# Minibinder design against a Brevibacillus acyl carrier protein

The site on this Brevibacillus acyl carrier protein mixes greasy side chains with acidic ones. A binder has to cover the first kind without burying the second unpaired or crowding it with like charge. The binder here is an 83-residue helical minibinder. All structures and binding outcomes below are computed predictions, and none comes from an assay.

Target: MDDFTKVQNMVATLFEAPLESVTLQSSKDDFVLWDSLNHLNLIMEIESEFNVSIGIEEIAEIRTIQGIMDLLKKHRNK

Starting binder: MRRRRRRRRRGMSREELEAELARLKRLQVRLETAFPEQIEILREEGDDPEKRREIKRIIAFLIDAYEEASERIAEVQEELAEQ

Co-folded model of the target and the binder:
């Protein structure tokens, strides 16, 4: 399973949204359950799944699923 | 609307509630650690208005997340007491 599909499943599960509604362009405005707490819950699941550590400044700057994917690329190339 | 925030009471087990409570408390500790670090950076950042705005936005996010976690903790504790 590729990285996007894994993230897509996490987002759909956590925000109780249809899988196909989760796209790279999806943002906090697209899901009523995407509040600050669930933002952190999502990132913590990503840290665990991908074995990465994401700083609080980076977490706070994420706006879209594309932003999450960009961070995963960044942390892999370290 | 308080009632809308509490819409989801669907059969979470005691074990699931306790796991969520533990996770919420760990998350609050992470936020408590991050907050003073951002305050220190804000104090050191005095000459760049764009940087100050960015740090204030991060602090607002941390405060919001902490308050939301506190509300969820109270909800979980109340559900545990009802079981």
């Amino acid at each position: 399973m590729d990285d996007f599909t894994k993230v897509q499943n996490m987002v759909a599960t956590l925000f109780e949204a249809p899988l196909e509604s989760v796209t790279l362009q999806s943002s906090k405005d697209d899901f009523v359950l995407w509040d600050s707490l669930n933002h952190l819950n999502l990132i913590m699941e990503i840290e665990s799944e991908f074995n990465v550590s994401i700083g609080i400044e980076e977490i706070a700057e994420i706006r879209t699923i594309q932003g999450i994917m960009d961070l995963l690329k960044k942390h892999r190339n370290k | 609307m308080r009632r809308r925030r509490r819409r989801r009471r669907r059969g979470m087990s005691r074990e699931e509630l306790e796991a969520e409570l533990a996770r919420l408390k760990r998350l609050q500790v992470r936020l408590e650690t991050a907050f003073p670090e951002q305050i220190e950076i804000l104090r050191e950042e005095g000459d760049d208005p764009e940087k100050r705005r960015e740090i204030k936005r991060i602090i607002a996010f941390l405060i919001d997340a902490y308050e939301e976690a506190s509300e969820r903790i109270a909800e979980v504790q109340e559900e545990l007491a009802e079981q």

The target's hydrophobic patch includes Leu37, Leu40, Met44, Ile56, Ile59 and Ala60, with Asp35, Glu47, Glu57 and Glu61 around it. The binder meets it with its second and third helices. Every change is made in the binder, and each candidate is built on and compared with the parent, meaning the best design so far.

Candidate 1. L31P replaces a leucine in helix 2 that packs against target Leu40. Predicted recognition of the target is far poorer in this variant, and the change is dropped. No reliable pose emerges. Proline lacks the backbone NH that a helix needs, so it probably distorts helix 2 as well as removing the leucine's packing.

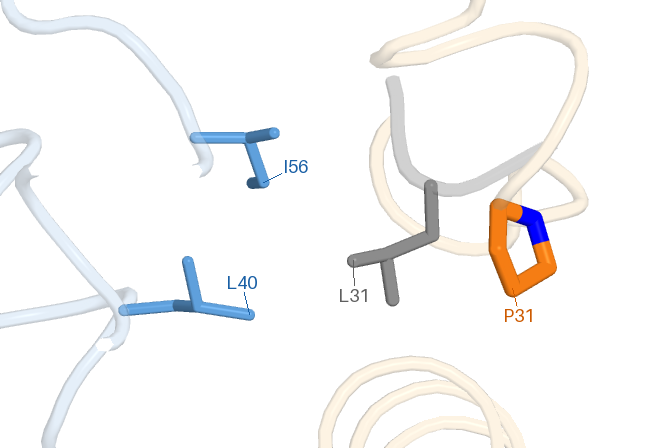
L31P, laid onto the parent's pose near target Leu40 and Ile56, with the old side chain gray, the new one orange and target residues blue. Throughout, dashed lines are the polar contacts of just the one model drawn; the description keeps to bonds found in a majority of the models.

Candidate 2. E54D shortens a helix 3 glutamate that lies close to the like charge of target Glu61. The change leaves predicted binding about where it was and is not kept. Asp54 is still near Glu61, so any repulsion presumably remains.

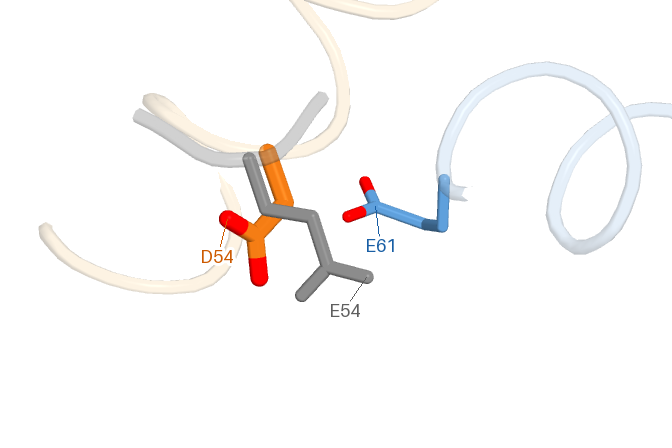
E54D beside target Glu61.

Candidate 3. R72L replaces a helix 3 arginine that only grazes target Leu37. The computed result is a large decrease in binding, and the parent stays. The candidate has no dependable pose. So slight a contact does not explain the loss, though removing a positive charge near an acidic target may contribute.

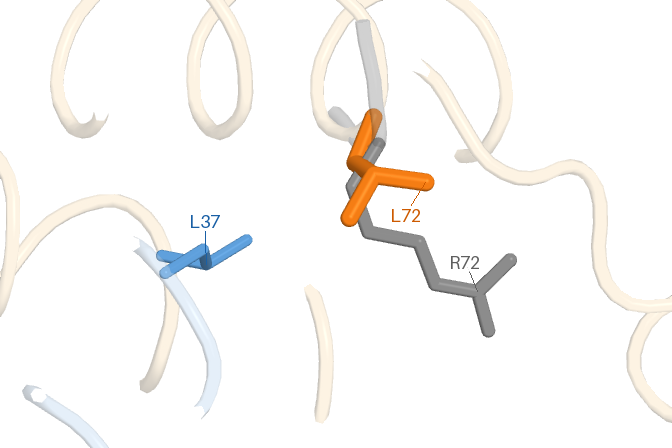
R72L with target Leu37.

Candidate 4. I41K replaces a helix 2 isoleucine in marginal contact with target Glu57. It probably improves binding, according to the prediction, and the candidate becomes the parent. Lys41 forms a salt bridge with Glu57. The likely gain is that a long, positive side chain can pair with a carboxylate to which isoleucine offers little.

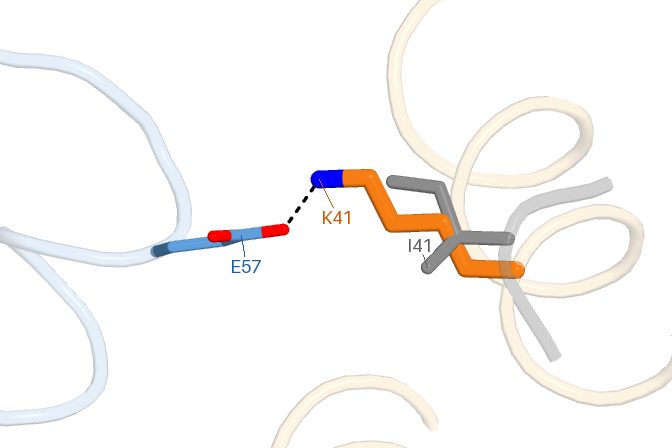
I41K beside target Glu57.

Candidate 5. L62I and E68G both alter helix 3. Leu62 packs against target Ile56. Glu68 rests on target Asp35 and Leu37 and hydrogen-bonds to the backbone of Ser36 and Leu37, which puts its charge near that of Asp35. With these changes the complex is expected to form more readily, and both are carried forward. Ile62 keeps the Ile56 contact, Gly68 just brushes Leu37, and binder Phe61 trades target Leu40 for Ile56. Relief of repulsion may outweigh the lost hydrogen bonds, but neither change is tested alone.

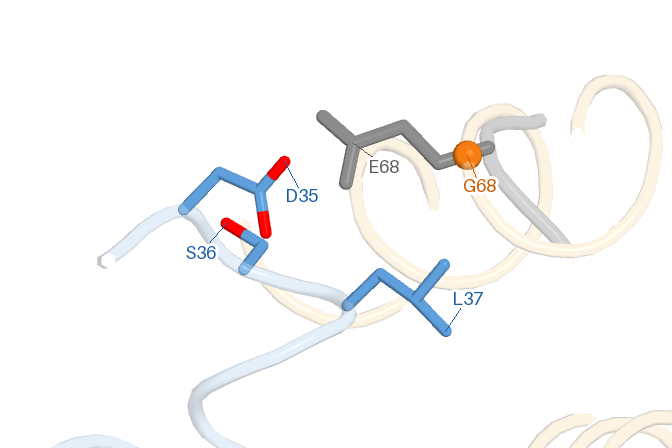
E68G with target Asp35, Ser36 and Leu37.

Candidate 6. I58V and A65G trim two helix 3 residues: Ile58, which packs against target Glu57 and Ala60, and Ala65, which sits on target Ser36. On this prediction they make binding much weaker, so neither is kept. The binder takes a different pose, with no lasting contact from either position. Lost packing could be responsible, as could a second helix-loosening glycine close to Gly68.

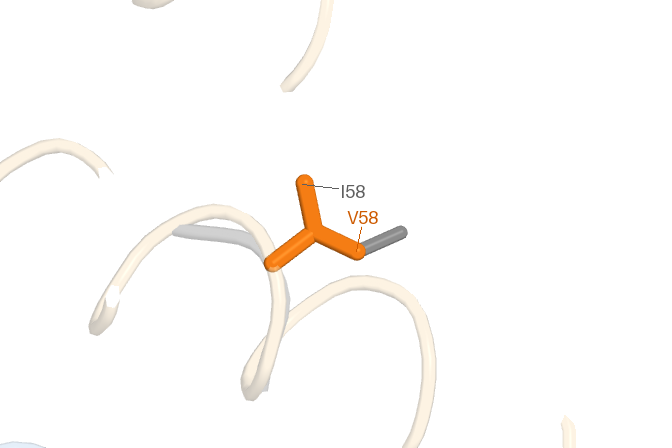
I58V, with the parent laid onto the candidate's pose and no target residue near enough to draw.

Candidate 7. R4F changes a helix 1 arginine with no stable target contact, and A65L enlarges the alanine on target Ser36. Modelled recognition is far poorer, and the parent stands. The pose changes, and neither new residue holds on to the target. Leucine may be too large for the space against Ser36. Alanine thus looks like a good fit at 65, although both substitutions there come with a second change.

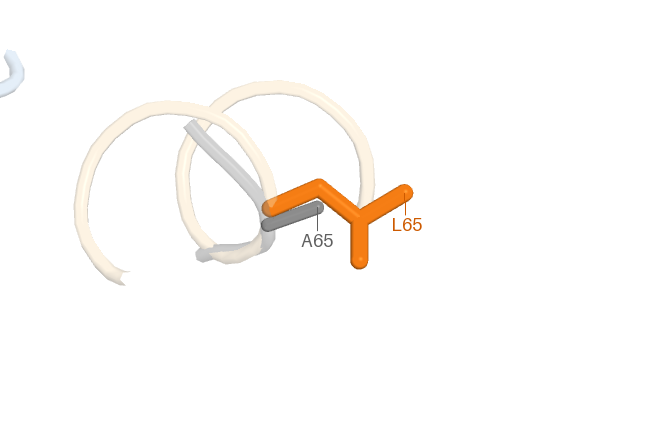
A65L, with the parent laid onto the candidate's pose and no target residue in drawing range.

Candidate 8. D64N neutralizes a helix 3 aspartate that packs against and hydrogen-bonds to target Ser36, while G68A adds a methyl where glycine skims target Leu37. The pair impairs predicted binding and is dropped. Asn64 loses the hydrogen bond and hardly reaches Ser36, and Ala68 still only skims Leu37. Binder Leu27 loses target Leu37, while binder Arg72 gains it and Phe61 regains target Leu40. The lost hydrogen bond is a plausible cost, but the methyl could also matter.

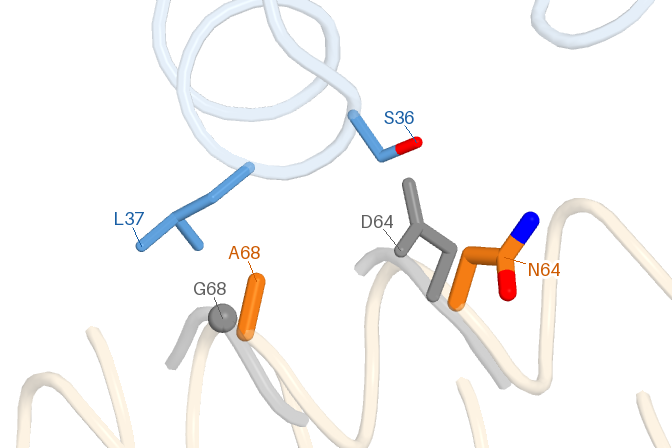
D64N and G68A with target Ser36 and Leu37.

Candidate 9. R30M replaces a helix 2 arginine that makes a salt bridge with target Glu47 and a hydrogen bond to the backbone of target Ile54. I58A cuts back the isoleucine on target Glu57 and Ala60. Computed binding shows a large decrease, and the parent is unchanged. The binder sits differently, with neither position in steady contact. Methionine can make neither of arginine's polar interactions, which may be the cause, though I58A cannot be excluded.

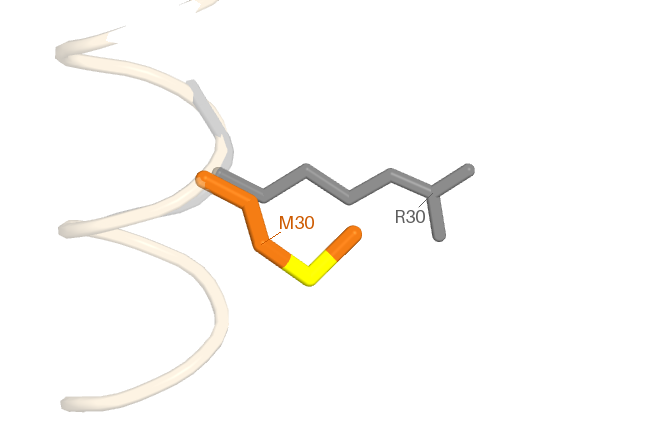
R30M, with the parent laid onto the candidate's pose and no target residue close enough to show.

Candidate 10. R4H alters the noncontacting arginine in helix 1, and L27Y replaces a helix 2 leucine that packs against target Leu37, Leu40 and Met44. The prediction is that they probably impair binding severely, and they are discarded. In the altered pose, neither His4 nor Tyr27 keeps a target contact. A rigid ring with a polar tip may fit badly where leucine nestles among hydrophobic side chains.

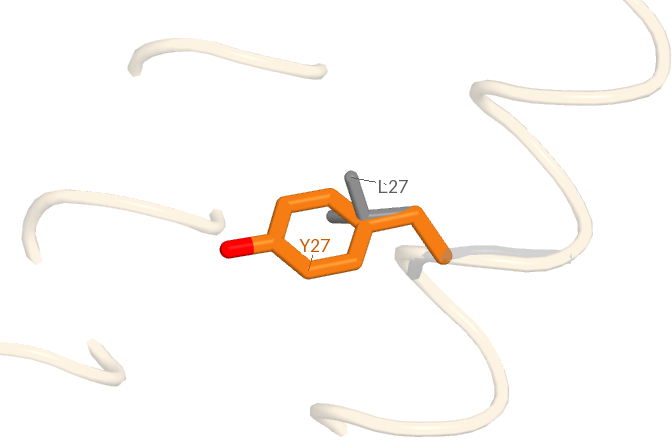
L27Y, with the parent laid onto the candidate's pose and no target residue near enough to draw.

Candidate 11. R30W replaces the arginine that holds target Glu47 and the Ile54 backbone. Q38T shortens a helix 2 glutamine that packs against and hydrogen-bonds to target Glu57. The complex is expected to form far less readily, so the parent stays. Trp30 packs against target Leu40, Ile56 and Ile59, but Thr38 has no stable contact. Binder Leu27 loses target Leu37, and binder Phe61 picks up Leu40. The added hydrophobic contact apparently fails to repay the polar bonds lost at the two positions.

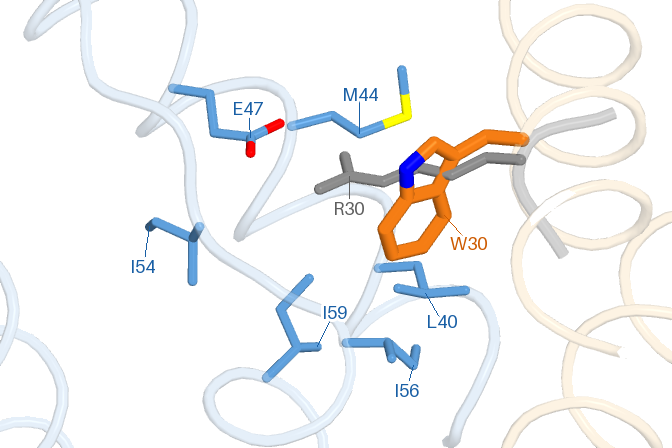
R30W among target Leu40, Met44, Glu47, Ile54, Ile56 and Ile59.

Candidate 12. R30H and Q38Y put rings in place of the same arginine and glutamine, the partners of target Glu47 and Glu57. On this prediction binding is much weaker, and neither change is kept. The pose differs, and both new residues lack steady contacts. Histidine is shorter than arginine and mostly uncharged, so it probably cannot stand in at Glu47. Every replacement of Arg30 fares badly, though always alongside another change.

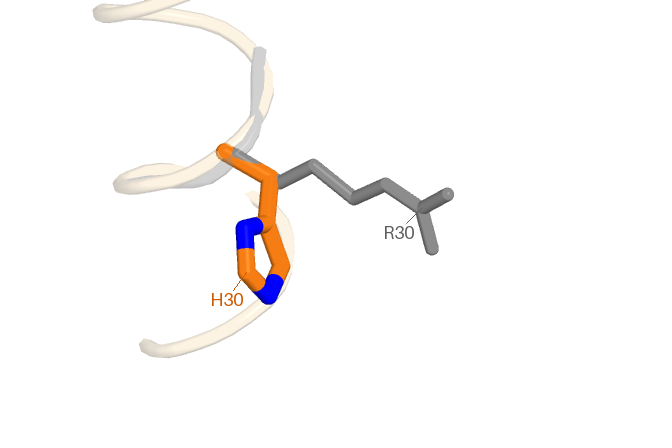
R30H, with the parent laid onto the candidate's pose and no target residue in drawing range.

Candidate 13. A34M lengthens a helix 2 alanine that packs against target Ile56. Predicted recognition is far poorer, and the change is dropped. Met34 still touches Ile56, but binder Leu27 loses target Leu37, and binder Ile58 and Phe61 both lose target Ala60, although Phe61 gains Leu40. The larger side chain seems to act as a wedge that disturbs packing on both helices.

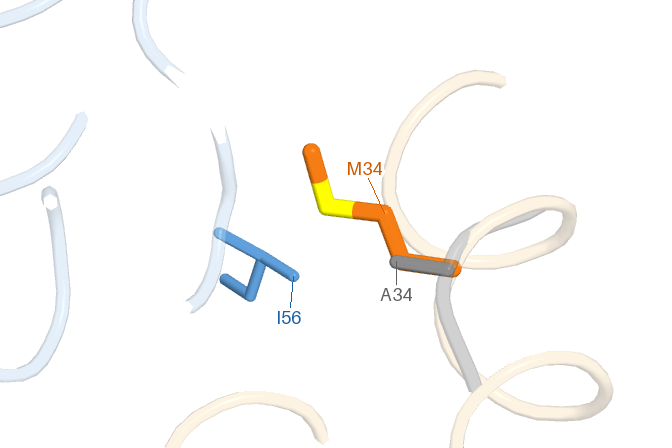
A34M against target Ile56.

Candidate 14. E54K reverses the charge next to target Glu61, and I58A shrinks the isoleucine on target Glu57 and Ala60. The pair improves predicted binding, and this candidate becomes the parent. Lys54 only lightly touches Glu57 and Glu61, and Ala58 keeps the Glu57 contact. Binder Gln38 gains packing on target Ile56, and binder Phe61 on Leu40. Removing the repulsion may help, and the smaller residue may let the helices settle, but the two effects are not separated. Since Ala58 is tolerated here, suspicion in candidate 9 shifts toward R30M.

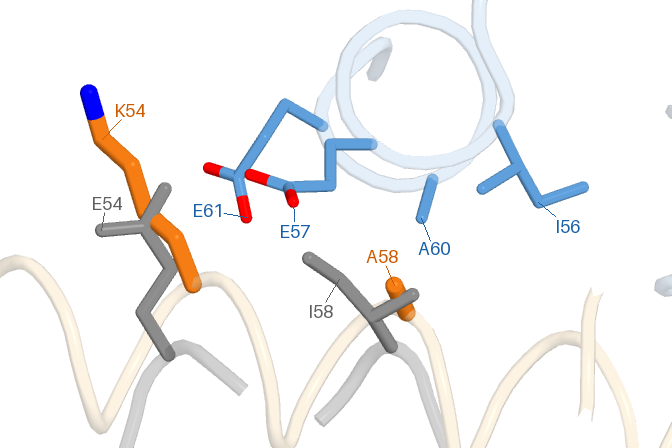
I58A and E54K with target Ile56, Glu57, Ala60 and Glu61.

Candidate 15. R8K swaps a helix 1 residue that has no stable target contact, and K54E restores glutamate where lysine grazes target Glu57 and Glu61. The computed outcome is a large decrease in binding, and the parent stands. Neither Lys8 nor Glu54 makes a lasting contact. As R8K is conservative and outside the interface, negative charge facing the target's glutamates is the likelier cause.

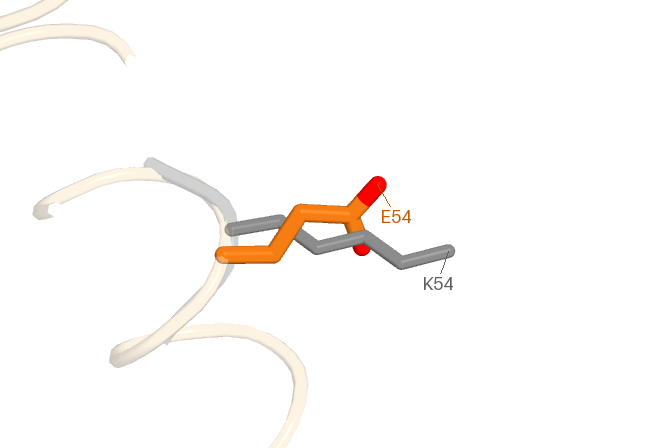
K54E, with the parent laid onto the candidate's pose and no target residue close enough to show.

Candidate 16. R4A strips the helix 1 arginine that has no steady contact with the target. It probably makes no real difference to predicted binding and is not adopted. Ala4 also stays clear of the interface. This tolerance suggests that the losses in candidates 7 and 10 come mainly from A65L and L27Y.

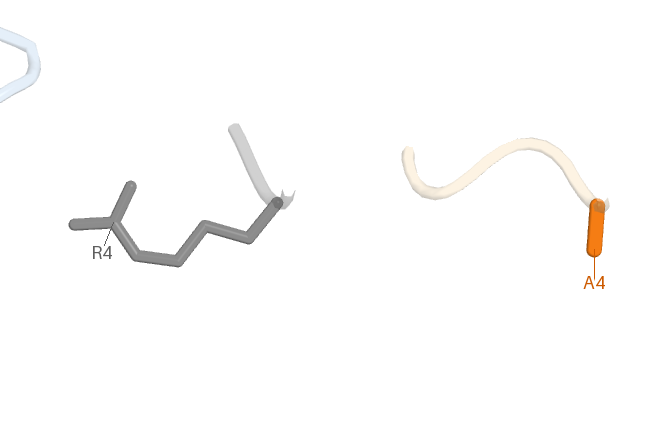
R4A, with the parent laid onto the candidate's pose and no target residue near enough to draw.

Candidate 17. L27Y again replaces the leucine on target Leu37, Leu40 and Met44, this time with K54H at the lysine that grazes target Glu57 and Glu61. The complex is expected to form less readily, and the parent is retained. The pose changes, leaving both new residues without stable contacts. Tyrosine may again fit poorly, and histidine gives up most of the positive charge, so either could contribute.

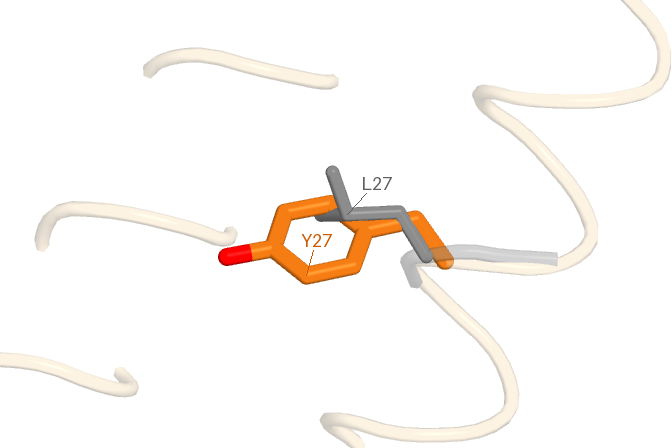
L27Y, with the parent laid onto the candidate's pose and no target residue in drawing range.

The best design overall is candidate 14, which carries I41K, E54K, I58A, L62I and E68G. Its predicted binding is far better than that of the starting binder, and its interface is modelled with confidence.

Final binder: MRRRRRRRRRGMSREELEAELARLKRLQVRLETAFPEQIEKLREEGDDPEKRRKIKRAIAFIIDAYEGASERIAEVQEELAEQ

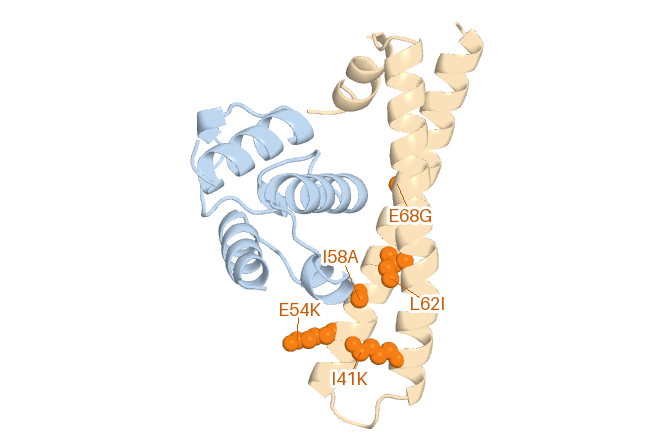
The final complex, with the target pale blue, the binder pale orange and the side chains that differ from the start as orange spheres.

Against this target, the predictions favor a close-fitting hydrophobic center. Binder Leu24, Leu27 and Leu31 cover target Leu37, Leu40 and Met44, and binder Ile62 meets target Ile56. Binder Phe61 spans target Ser36, His39, Leu40, Ile56, Ile59 and Ala60, though its role is never tested by a change. Alanine suits binder positions 34 and 65, against target Ile56 and Ser36, and is accommodated at 58 alongside Lys54.

Around that center, the predictions favor positive charges and hydrogen-bond donors. Binder Arg30 holds target Glu47 and the Ile54 backbone, binder Gln38 and Lys41 engage target Glu57, and binder Arg57 pairs with target Glu61 in the final model. The clearest single gain is the lysine at 41. With less certainty, the predictions prefer lysine at binder position 54 and glycine at 68 to acids that face the target's own carboxylates.

They disfavor proline at binder position 31, bulk at 34 and leucine in place of Arg72. On the evidence of paired changes, they also disfavor tyrosine at 27, glycine or leucine at 65, and giving up the polar bonds of Arg30 for hydrophobic contact.